The target is the chemotaxis protein CheW from Gammaproteobacteria.

Target sequence: MDSESNMQSTNNLLDGVITDEDDEKYVGPSIRCVMFNLDSEVYGINVKKIREVLRVGAIRKVEGSAPSVLGVINVRGVIVTVVDTRLTYGLPTKPVDDLSRIIIVELDTDNIVGMMVDCVMEVKDIPESQFEPMSATKEGASRYLQGIAHYNGDVIVLIDVDSMFSGQT

Starting nanobody, numbered sequentially like the target: EVQLVESGGGLVQAGGSLRLSCAASGSNVVFFPQRWYRQAPGKQRELVASIYLSGGTDYVDSVKGRFTISRDNAENTLYLQMNSLKPEDTAVYYCWDKEISPSNDEYWGQGTQVTVSS

All structures and binding outcomes here come from prediction rather than measurement.

Round 1 makes the CDR3 substitutions I100M and P102F in the starting design, the current lead. I100 packs against target V53, E122 and V123, while P102 rests on target C119 and M121 and hydrogen-bonds through its backbone to target R101. The binding outlook is likely negative. No reliable complex emerges, perhaps because the loop needs rigid proline or branched isoleucine to hold its shape.

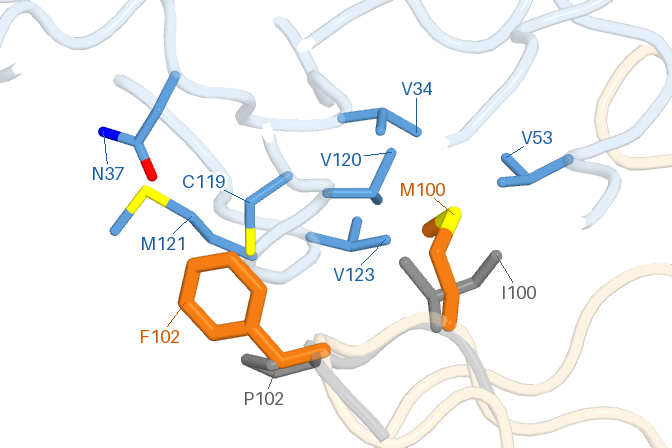
P102F and I100M on the lead's pose near target V53, C119, M121 and V123, with old side chains gray, new ones orange and target residues blue. These views use one predicted model apiece and draw its polar contacts as dashes; some don't hold up in repeat predictions, and the text doesn't count them.

Round 2 combines Y52N in CDR2 with K98W in CDR3. Y52 lies against target R51 and hydrogen-bonds to target R76, and K98 bonds to the backbone of target V53. When it comes to this pair, predicted binding gets worse. The variant cannot be placed with confidence. Asparagine may offer R51 too little surface, or tryptophan may crowd the target strand.

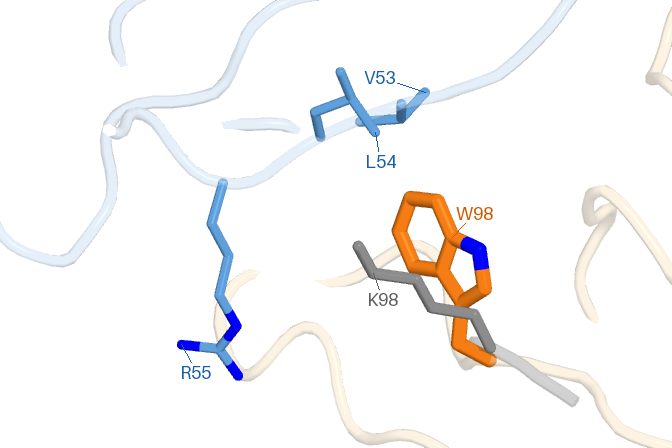
K98W beside target V53, L54 and R55.

Round 3 tests D58R in CDR2 and N104W in CDR3. D58 forms a salt bridge with target R51. N104 touches and hydrogen-bonds to target R101, and its backbone bonds to target R55. The substitutions probably impair binding, according to the prediction. The pose is uncertain, plausibly because R58 faces a like charge, though the bulk of W104 could also contribute.

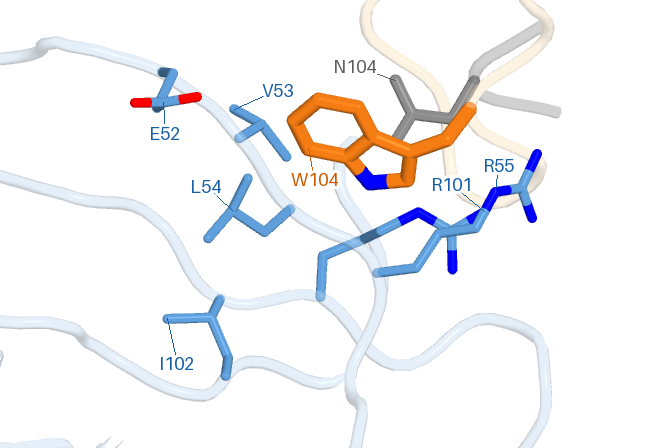
N104W on the lead's pose near target L54, R55 and R101.

Round 4 introduces D58E and K98S, at the salt bridge to target R51 and the hydrogen bond to target V53. The binding outlook is likely positive, by a large margin, and this variant becomes the current lead. E58 now pairs with both target R51 and R76. S98 makes no lasting contact, and binder N104 loses its hydrogen bond to target R101. Glutamate's longer reach may explain the gain, but removing a lysine near a basic surface could also help.

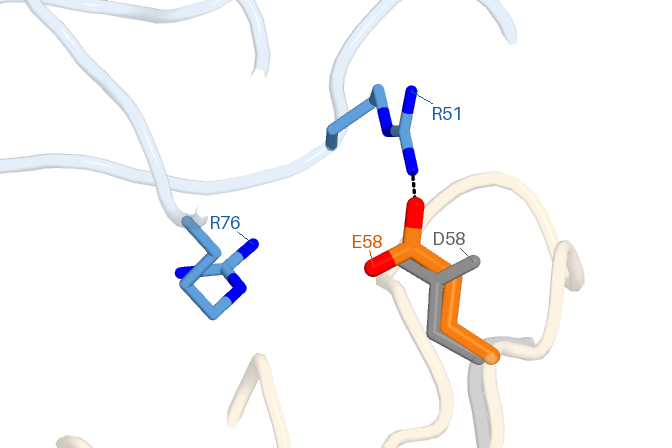
D58E with target R51 and R76.

Round 5 applies V30S in CDR1 together with Y52T. V30 packs against target V123, and Y52 contacts target R51 and R76. Predicted binding gets much worse, and no dependable pose is found. Both substitutions remove nonpolar surface, which may leave too little to seat the nanobody.

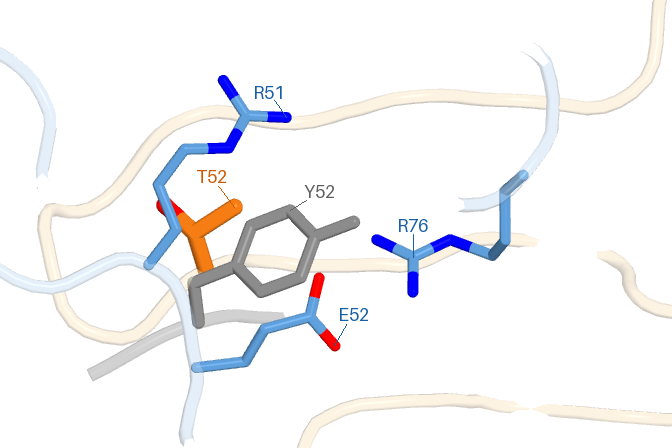
Y52T near target R51, E52 and R76.

Round 6 pairs E58Y with S103Y in CDR3. E58 bridges target R51 and R76, while the S103 backbone in the current lead hydrogen-bonds to target R55 and R101. The pair is predicted to impair binding severely. The complex is poorly defined. Tyrosine removes the favorable charge at 58 and may be too large for the loop at 103.

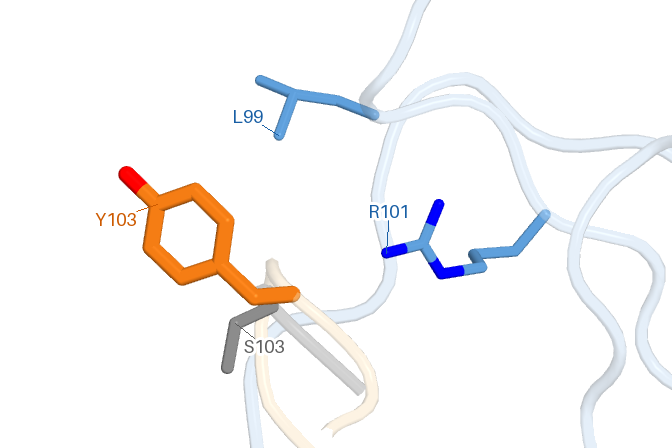
S103Y near target L99 and R101.

Round 7 makes P33D in CDR1 and S103V. P33 rests on target E52, and S103 supplies backbone bonds to target R55 and R101. The binding outlook is likely strongly negative. No convincing placement results. Aspartate may repel target E52, and branched valine may distort the CDR3 backbone.

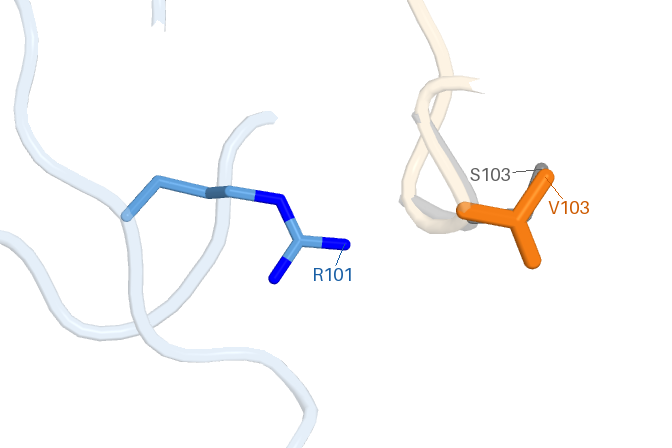
S103V beside target R101.

Round 8 combines S54Y in CDR2 with S103T. S54 touches target K48 and shares a backbone hydrogen bond with target I50, and S103 again holds target R55 and R101. Modelled binding gets far worse, with no trustworthy pose. Both serines lie where the main chain meets the target, so larger side chains may prevent a close approach.

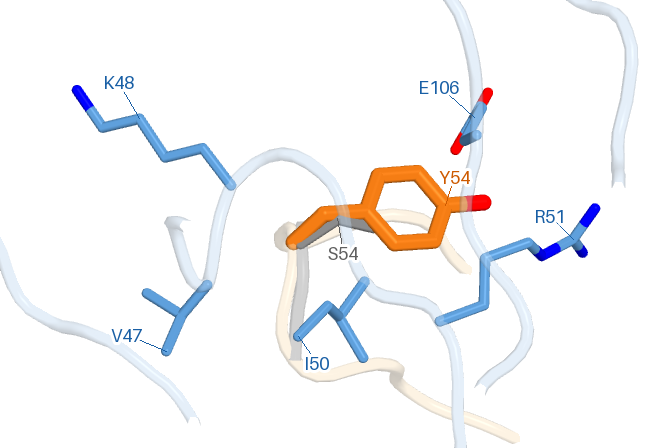
S54Y on the lead's pose near target V47, K48 and I50.

Round 9 tests L53S and S54A in CDR2. L53 packs against target V47 and I50, next to the contacts of S54 with target K48 and I50. These substitutions are expected to impair binding. S53 touches V47 and hydrogen-bonds to the backbones of V47 and I50, while A54 keeps only the K48 contact. Binder F32 gains target V47, and binder N104 stops packing on target R101. The new polar bonds apparently do not make up for the lost packing and backbone pairing.

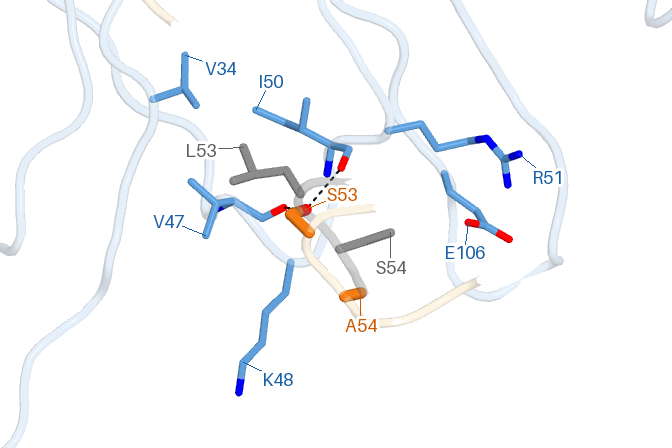
L53S and S54A near target V47, K48 and I50.

Round 10 introduces Y52W and, in CDR3, D105Y. Y52 contacts target R51 and R76, whereas D105 only grazes target R55. The binding outlook is likely negative, by a wide margin. W52 still lies against R51 but lacks the bond to R76, and Y105 finds no stable partner. Losing an acidic residue near R55 may matter, although these modest contact changes do not explain so large a drop.

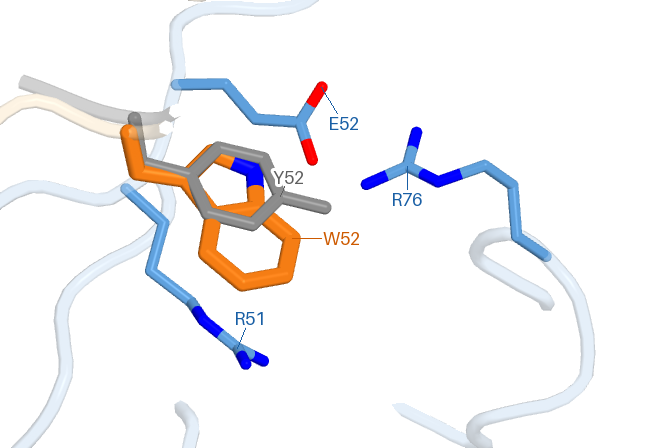
Y52W near target R51, E52 and R76.

Round 11 makes R35L in CDR1 and Y52E. R35 forms a salt bridge with target E52 while sitting near the like charge of target R76, and Y52 contacts target R51 and R76. Predicted binding gets much worse. The nanobody adopts a different pose, with L35 making no consistent contact. Binder E52 packs against and pairs with target R51 but also approaches the acidic target E106. The new salt bridge seems a poor exchange for the original one and the aromatic ring.

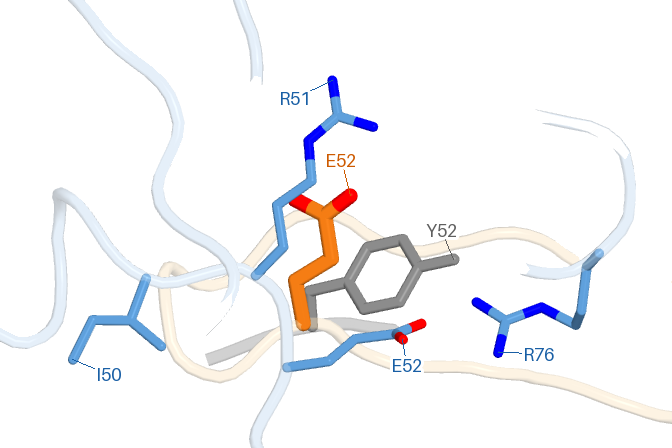
Y52E near target I50, R51, E52 and R76.

Round 12 brings together Y52N and S103T, at the contacts with target R51 and R76 and with target R55 and R101, respectively. The combination probably impairs binding greatly in the model. Its placement is unreliable. Each substitution has already appeared in another unfavorable pair, so either or both may be responsible.

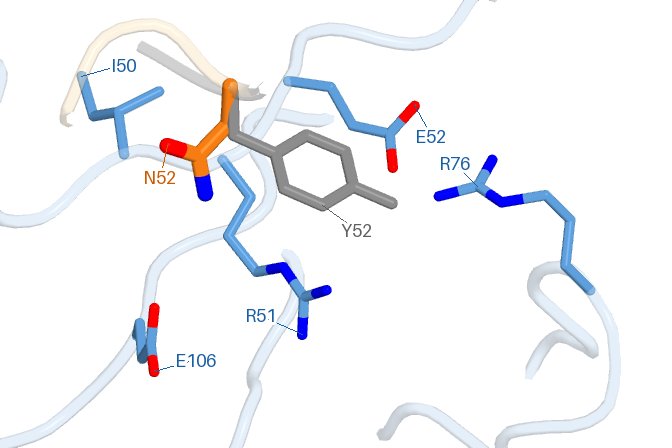
Y52N on the lead's pose near target R51, E52 and R76.

Round 13 tests L53F and N104M. L53 packs against target V47 and I50, while N104 touches target R101 and bonds through its backbone to target R55. The binding outlook is likely negative. F53 contacts target R32 and V47, and M104 keeps the contacts of asparagine while adding target V53 and L54. However, the backbone bonds from binder S54 to target I50 and from binder S103 to target R101 disappear. The added packing may come at the cost of loop alignment.

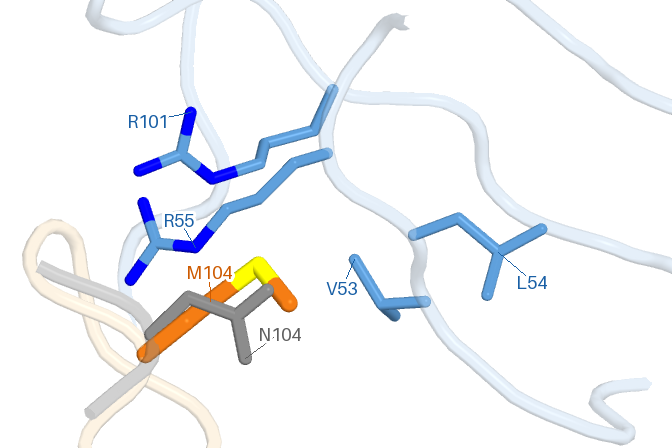
N104M near target V53, L54, R55 and R101.

Round 14 combines P33K with Y52Q. P33 rests on target E52, and Y52 contacts target R51 and R76. Computed binding gets far worse, and no pose is well supported. Although lysine could complement E52, losing proline's compact shape or the aromatic ring at binder position 52 may outweigh that attraction.

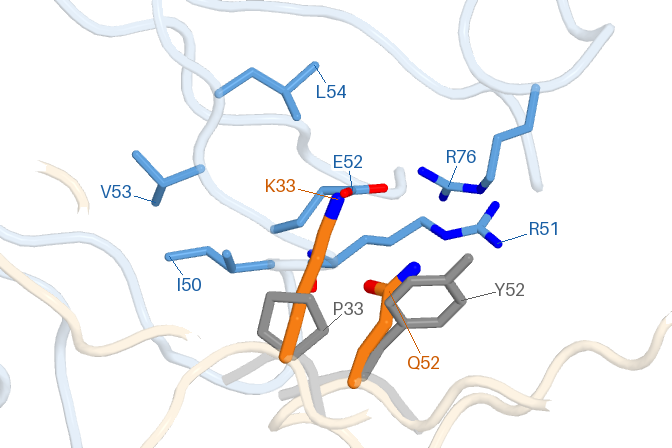
Y52Q and P33K on the lead's pose near target R51, E52 and R76.

Round 15 makes S101I and S103T in CDR3. S101 only brushes target V120 and M121, while S103 bonds to target R55 and R101. The pair is predicted to impair binding sharply. The complex remains unresolved. Side chains that branch next to the backbone, placed on either side of binder P102, may disfavor the loop's bound shape.

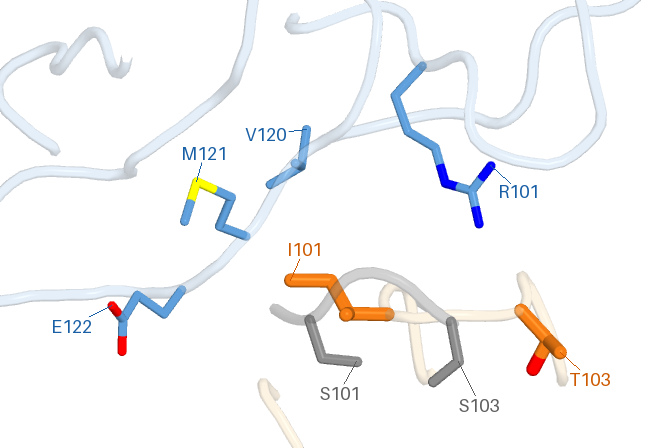
S101I and S103T near target R101, V120 and M121.

Round 16 tests S101V and E106P in CDR3. S101 has marginal contact with target V120 and M121, and binder E106 has no persistent target partner. The binding outlook is likely strongly negative. The pose shifts, and neither new residue holds on to the target. Contacts explain little here, but branching at 101 or proline's restricted backbone could reshape the loop.

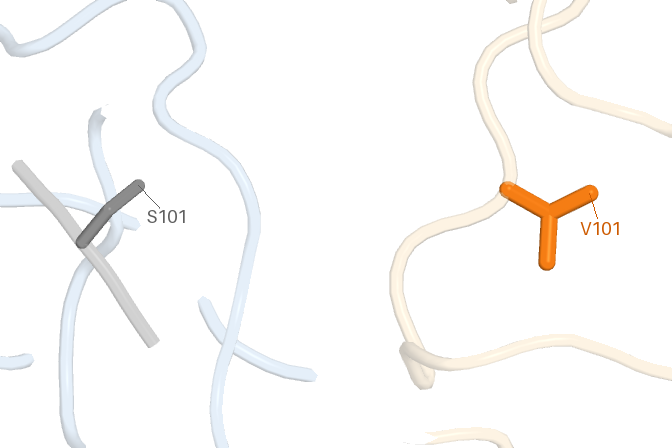
S101V, with the earlier binder laid onto the new pose and no target residue close enough to draw.

Round 17 pairs Y52W with L53Y. Y52 contacts target R51 and R76, and L53 packs against target V47 and I50. Predicted binding gets better, and the variant becomes the current lead. W52 lies against R51 without the R76 bond, while Y53 spans target R32, V47 and K48. Binder F32 gains target V47 and binder I100 gains target V34, although binder S54 loses its backbone bond to I50. Broader packing probably accounts for the gain, since aromatic rings suit both valine and the long side chains of arginine and lysine. Neither substitution is isolated, but W52 is evidently acceptable in this setting, which casts more suspicion on D105Y in round 10.

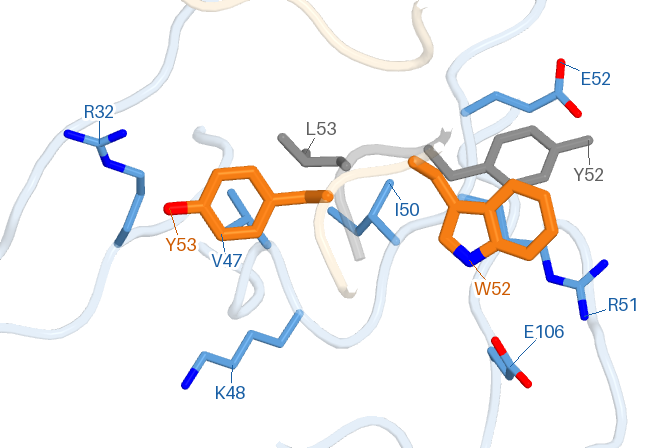
L53Y and Y52W near target R32, V47, K48 and R51.

Round 18 makes F32Y in CDR1 and S103D. F32 packs against target V34, V47 and I50, and the S103 backbone bonds to target R55. The substitutions are expected to impair binding. D103 keeps the backbone bond, but Y32 has no sustained target contact. The added hydroxyl may be poorly suited to this hydrophobic patch, though a cost from aspartate cannot be excluded.

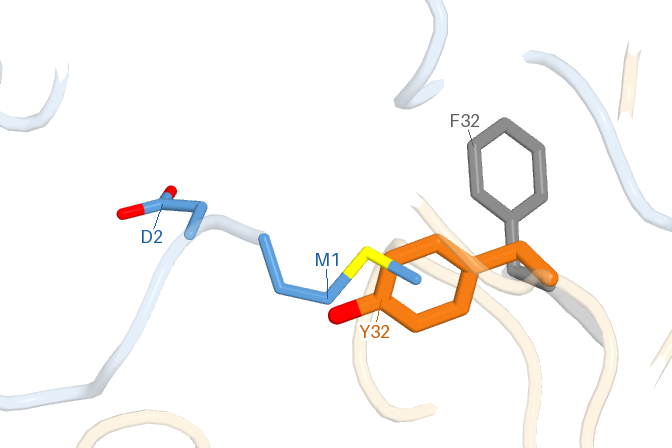
F32Y near target M1 and D2, with the earlier binder laid onto the new pose.

The best design overall is that of round 17, carrying Y52W, L53Y, D58E and K98S. Its interface is confidently modelled, and its predicted binding is far better than that of the starting nanobody.

Final sequence: EVQLVESGGGLVQAGGSLRLSCAASGSNVVFFPQRWYRQAPGKQRELVASIWYSGGTEYVDSVKGRFTISRDNAENTLYLQMNSLKPEDTAVYYCWDSEISPSNDEYWGQGTQVTVSS

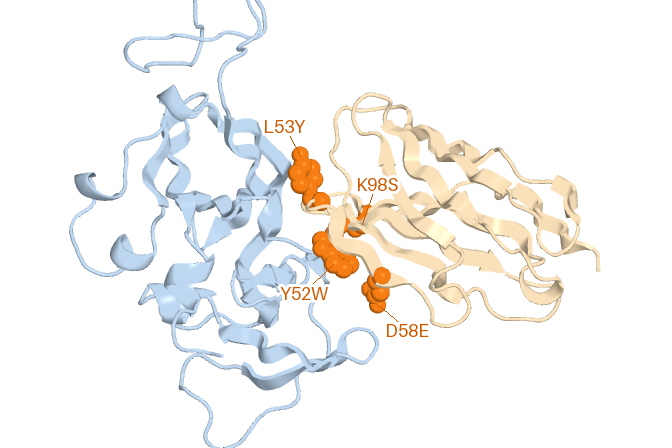
The final complex, with the target pale blue, the binder pale orange and side chains that differ from the start as orange spheres.

For this face of CheW, the predictions favor nonpolar packing flanked by complementary charges. Binder F32 covers target V34, V47 and I50, while binder V30 and I100 meet target V123, with I100 also reaching V34 and E122. In CDR2, the favored pair is W52 against target R51 and Y53 across target R32, V47 and K48. Binder position 58 suits an acid, with glutamate reaching target R76 in the final model, and binder R35 and P33 meet target E52. In CDR3, P102 rests on target C119 and M121, and the backbone at 102 to 104 bonds to target R101 and R55, with serine preferred at 101 and 103.

The predictions argue against nonaromatic residues at binder position 52, charges at 33, arginine or tyrosine at 58, and bulky or branched replacements for the serines at 54, 101 and 103. Because every substitution is tested with a partner, these preferences remain inferences from pairs.